Interviewer: How does a nanobody grip a surface where oily side chains lie among charged groups that are costly to pull out of water? Our target is the bacterial nitrogen regulatory protein PtsN.

Target sequence: MLLSDLLSLDRVLPNVRANSKKRLLELISEELVRNDESLNSREIFESLCARERLGSTGLGNGVAIPHGRISENATVQAIFVKLSKPLAFDAQDGKPVDLLFALVVPQNCSSDHLKLLSQVAEQFSDPQLLSQIRNSDEPAELLELLSGTQH

Starting nanobody: QVQLVESGGGLAKPGGSLRLSCVATGTLSSGKRNGWYRQAPGKDRELVAEIYATGNTNYADSVKGRFTISRDDAKNAVYLQMSDLKSEDTAVYYCNIRQIVVIDWPFETEDYWGQGTRVTVSS

Designer: Structures and outcomes here are computed, not measured, with each effect drawn from a comparison of predicted interfaces. Each trial alters the template, the best nanobody so far. Numbering runs sequentially along each chain, following no antibody scheme.

Interviewer: What does p.Ser30Val/p.Trp105Phe do?

Designer: Computed binding goes up, and this becomes the template. In CDR3, Trp105 lies against target Arg51, Gly55 and Ser56, whereas the smaller phenylalanine meets target His67. Position 30, in CDR1, loses a faint contact. Neither replacement can be credited alone.

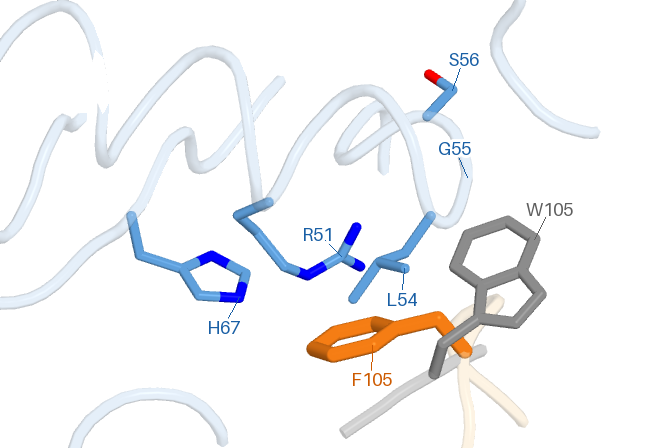
Position 105 in p.Trp105Phe near target Arg51 and His67, with the old side chain gray, the new orange and target residues blue. Throughout, dashed lines are the polar contacts of just the one model drawn; the discussion ignores those that don't recur across predictions.

Interviewer: And p.Pro106Ile, next door?

Designer: It is predicted to boost binding greatly and is carried forward. Proline rests on target Gln92, while isoleucine only grazes target Arg51. However, the binder's Phe105 gains backbone hydrogen bonds to target Arg51 and His67, and its Val102 reaches target Leu114. Removing proline's constraint probably lets the loop settle better.

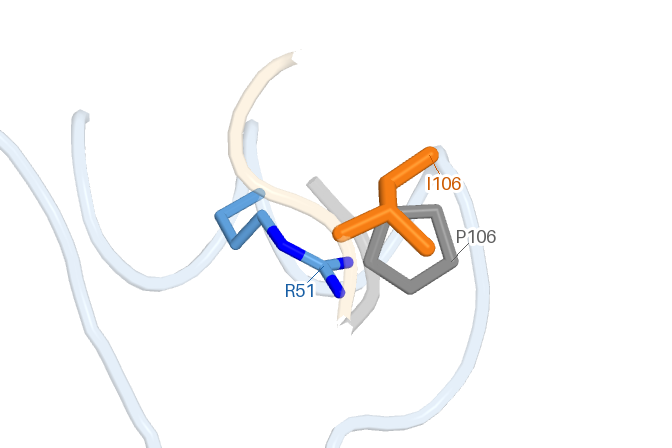
The p.Pro106Ile replacement beside target Arg51, with the old binder laid onto the new pose.

Interviewer: What about p.Tyr52Asp/p.Ala53Gly/p.Thr54Arg in CDR2?

Designer: Computed binding goes down sharply. The template's Tyr52 covers target Ser125, Asp126 and Pro127, and its Thr54 hydrogen-bonds to that aspartate. The variant cannot be placed reliably, so charge repulsion from its Asp52 is only a guess.

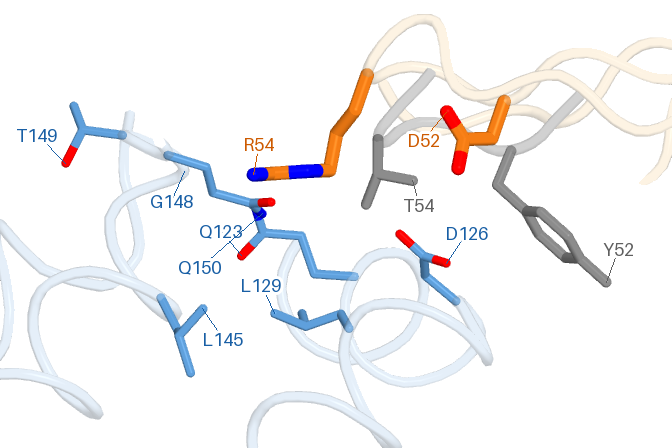
The p.Tyr52Asp/p.Thr54Arg replacements with target Gln123 and Asp126.

Interviewer: How does p.Tyr52His/p.Val101Ile fare?

Designer: It is predicted to be neutral, so the template stays. His52 touches only Asp126 of tyrosine's target partners, but a flat ring there may suffice. Either residue at 101 just brushes target Ser118.

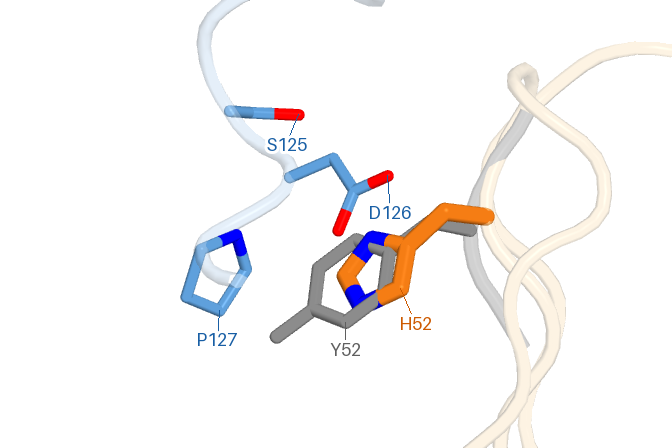
The p.Tyr52His replacement beside target Ser125, Asp126 and Pro127.

Interviewer: And p.Tyr52Met/p.Phe107Tyr?

Designer: That pair is predicted to be very damaging. Met52 loses target Ser125 and Pro127. Tyr107 keeps phenylalanine's place among target Leu59, Ile65, His67, Leu117 and Ala121, adding a hydrogen bond to the Leu117 backbone. Burying a hydroxyl in this oily patch may cost more than the bond repays, or the missing ring at 52 may matter.

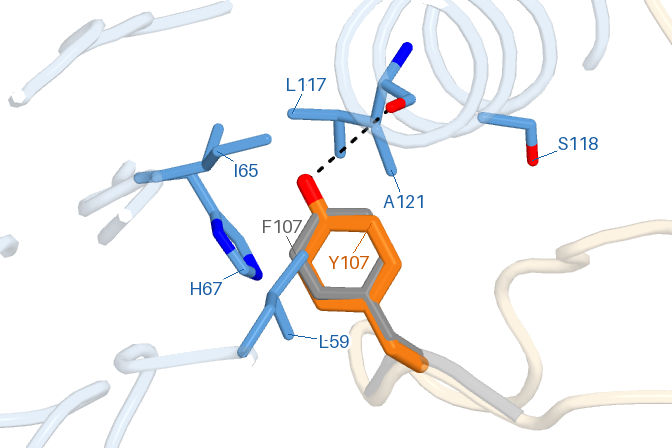
The p.Phe107Tyr replacement among target Leu59, Ile65 and Leu117.

Interviewer: What follows from p.Ile100Leu/p.Phe105Leu/p.Phe107Ala?

Designer: Computed binding goes far down. Phe105 spreads across a target surface including His67, Gly68, Arg69 and Leu114, while leucine retains only Arg51. Ala107 leaves the oily patch, and Leu100 stops packing against target Glu122. Lost nonpolar burial is the likely cause.

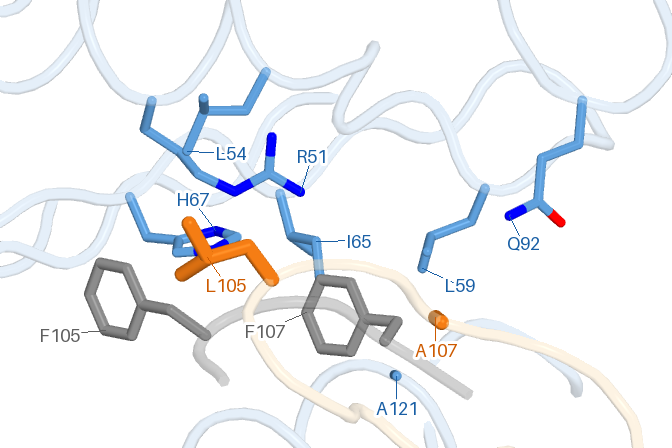
The p.Phe105Leu/p.Phe107Ala replacements with target Arg51, Ile65 and His67.

Interviewer: What about p.Lys32Arg/p.Ile100Tyr/p.Phe107Leu?

Designer: The set is predicted to be beneficial and becomes the template. Tyr100 keeps isoleucine's backbone hydrogen bonds to target Ser118 and Glu122 and adds packing against Ser118. Leu107 holds target Ile65, Leu117 and Ala121 but releases Leu59 and His67. In CDR1, Arg32 eases away from target Glu122 as binder Ser29 bonds to it. The gains may outweigh the losses, though no replacement is isolated.

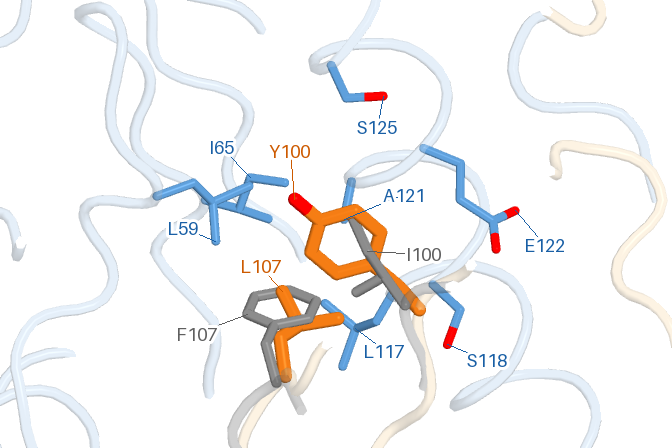
The p.Ile100Tyr/p.Phe107Leu replacements with target Ile65, Ser118 and Glu122.

Interviewer: And p.Thr54Asp alone?

Designer: It is predicted to be severely deleterious. Threonine hydrogen-bonds to target Asp126, and aspartate would presumably set like charges together. No dependable structure emerges to check that.

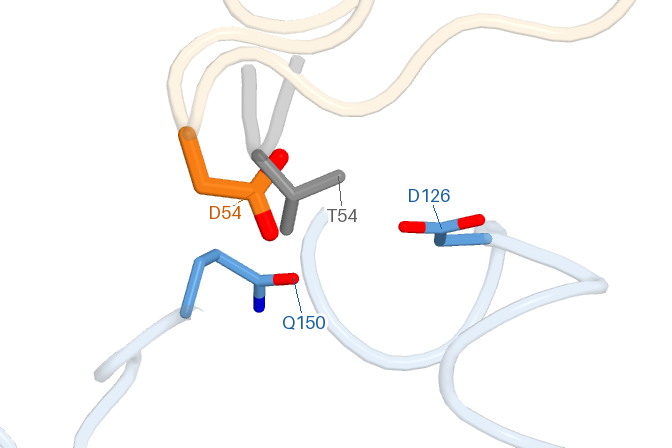
The p.Thr54Asp replacement with target Asp126 and Gln150.

Interviewer: How about p.Ser29Arg/p.Tyr100Ile/p.Ile106Tyr?

Designer: This trial is predicted to diminish binding greatly. Arg29 loses serine's bond to target Glu122, and Ile100 lacks the backbone bond to target Ser118. Tyr106 gains packing against target Arg51 and Leu54, and binder Arg32 forms a salt bridge with target Glu122, apparently without compensating.

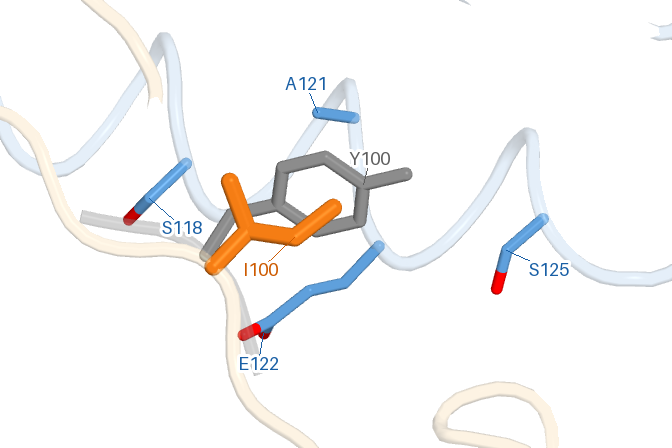
The p.Tyr100Ile replacement against target Ser118, Ala121 and Glu122.

Interviewer: What happens with p.Tyr52Gly/p.Thr57Ser?

Designer: Computed binding goes down steeply. Glycine has no side chain to cover target Ser125 through Pro127, and Ser57 loses the backbone bond to target Gln128. Binder Thr54 also loses its bond to target Asp126, suggesting that CDR2 loosens as a whole.

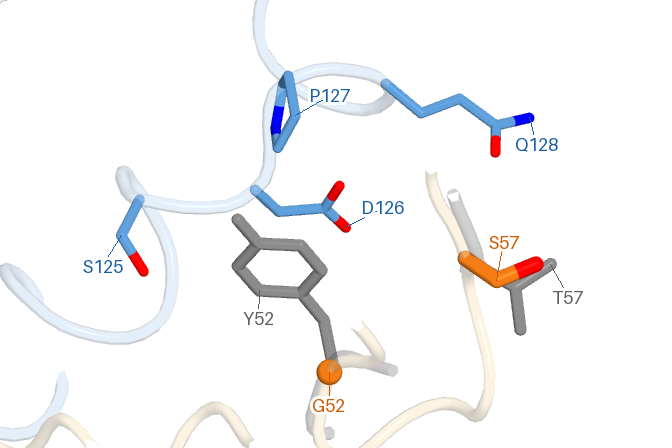
The p.Tyr52Gly/p.Thr57Ser replacements along target Ser125 through Gln128.

Interviewer: And with p.Tyr52Leu/p.Gly55Asn/p.Thr57Met?

Designer: These are predicted to be harmful. Leu52 keeps only target Asp126, Met57 loses the backbone bond to target Gln128, and position 55 stays out of contact. Binder Asn56 gains a hydrogen bond to that glutamine, perhaps cushioning the loss.

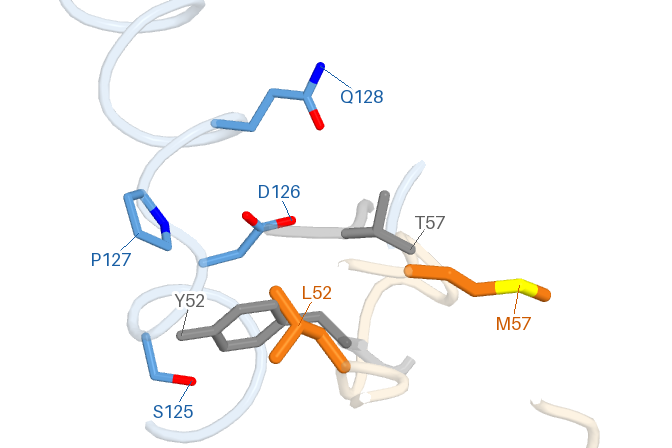
The p.Tyr52Leu/p.Thr57Met replacements near target Asp126 and Gln128.

Interviewer: What does p.Tyr52Gln/p.Phe105Met give?

Designer: It is predicted to be highly damaging. Met105 preserves the backbone bonds but loses the target's Val105 and Leu114, while Gln52 touches only target Asp126. Flexible chains seem to cover these surfaces less well than rings.

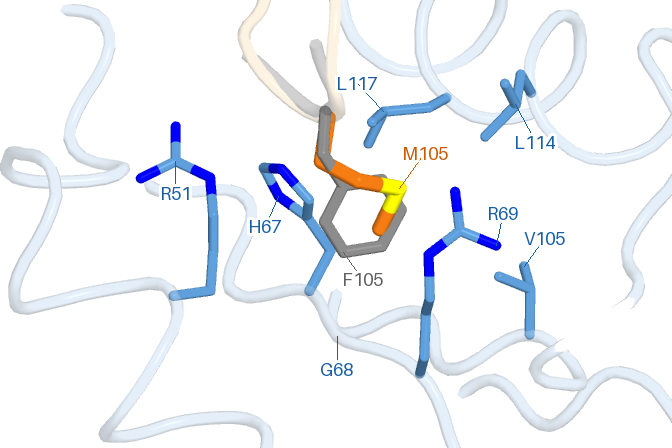
The p.Phe105Met replacement among target His67, Val105 and Leu114.

Interviewer: And p.Val30Tyr/p.Gly55Gln/p.Tyr100Asn?

Designer: Computed binding goes down a long way. Asn100 hydrogen-bonds to target Glu122, but tyrosine's backbone bonds to that residue and Ser118 disappear, which may unseat the loop. Neither Tyr30 nor Gln55 makes lasting contact with the target.

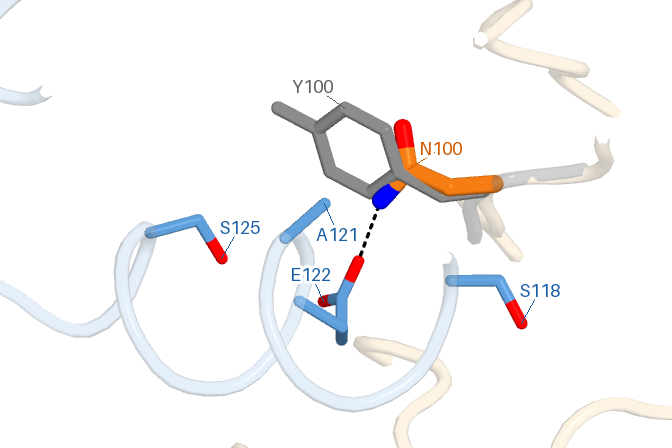
The p.Tyr100Asn replacement beside target Ser118 and Glu122.

Interviewer: What about p.Thr54His/p.Gly55Leu/p.Leu107Met?

Designer: Together they are predicted to be strongly deleterious. His54 trades threonine's bond to target Asp126 for contact with Gln123, Met107 exchanges target Ile65 for Leu59, and position 55 remains unengaged. The lost hydrogen bond is a plausible contributor.

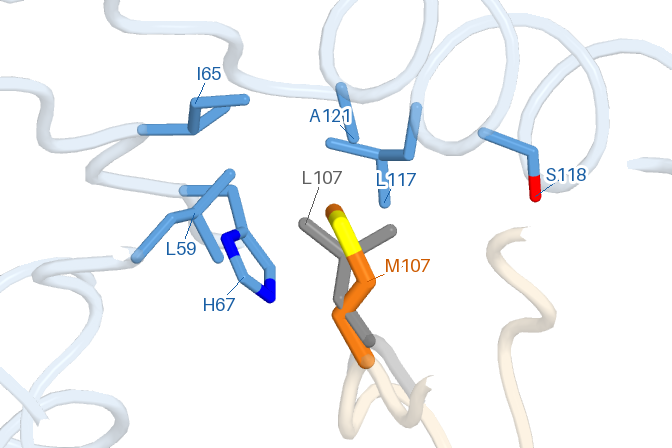
The p.Leu107Met replacement among target Leu59, Ile65 and Leu117.

Interviewer: How does p.Val102Thr/p.Ile106Tyr compare?

Designer: It is predicted to diminish binding sharply. Valine lies against target Leu114 and Leu117; threonine bonds to the Leu114 backbone but loses Leu117. A hydroxyl may suit those leucines poorly. Tyr106 again leans on target Arg51 and Leu54 while binder position 100 again loses its bond to target Ser118, hinting at a displaced loop.

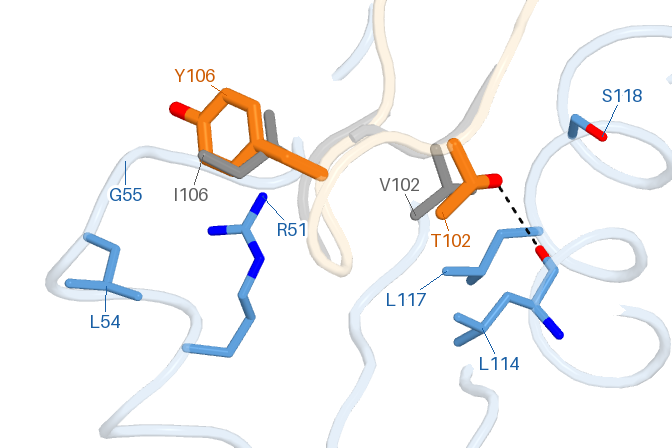
The p.Val102Thr/p.Ile106Tyr replacements with target Arg51, Leu54 and Leu114.

Interviewer: And p.Tyr52Phe/p.Tyr100His/p.Val101Pro?

Designer: Computed binding goes down, though the contacts explain little. Phe52 keeps tyrosine's partners, and Pro101, like valine, skims target Ser118. His100 retains the backbone bonds but stops packing against that serine, and binder Ser29 loses its bond to target Glu122.

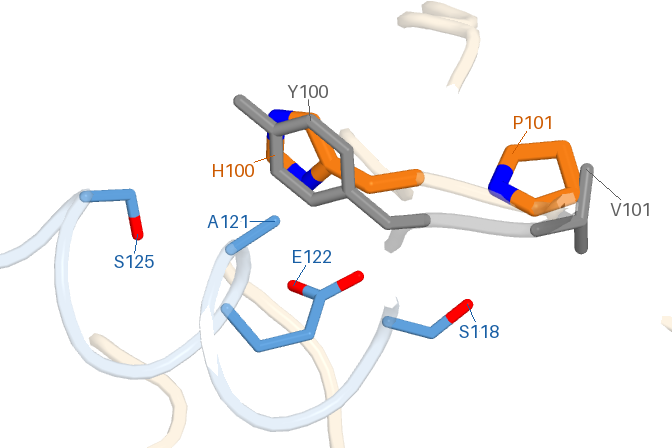
The p.Tyr100His/p.Val101Pro replacements beside target Ser118 and Glu122.

Interviewer: Which design is best overall?

Designer: The template carrying p.Ser30Val/p.Lys32Arg/p.Ile100Tyr/p.Trp105Phe/p.Pro106Ile/p.Phe107Leu. Its computed binding is far above the starting nanobody's, and its interface is confidently predicted.

Final sequence: QVQLVESGGGLAKPGGSLRLSCVATGTLSVGRRNGWYRQAPGKDRELVAEIYATGNTNYADSVKGRFTISRDDAKNAVYLQMSDLKSEDTAVYYCNIRQYVVIDFILETEDYWGQGTRVTVSS

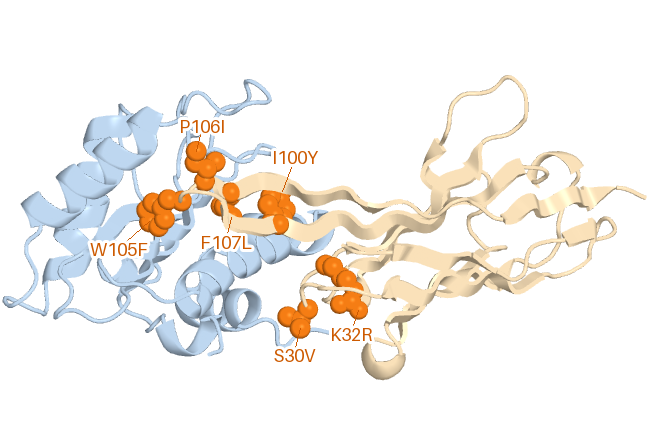
The final complex, with the target pale blue, the binder pale orange and side chains that differ from the start as orange spheres.

Interviewer: So what does this target want from a binder?

Designer: The predictions favor a largely nonpolar CDR3 secured by backbone hydrogen bonds. That means tyrosine at 100 against the target helix bearing Ser118 and Glu122, valine at 102, phenylalanine at 105, and leucine or phenylalanine at 107 in the oily patch. Isoleucine in place of proline at 106 is the clearest single gain.

Around target Asp126 and Gln128, they favor a ring at binder position 52 and neutral hydrogen-bonding partners in Thr54, Asn56 and Thr57, with binder Ser29 serving target Glu122 similarly. They argue directly against aspartate at 54. Less certainly, since those replacements come in groups, they disfavor losing the rings at 52 and 105, hydroxyls at 102 or 107, alanine at 107 and tyrosine at 106.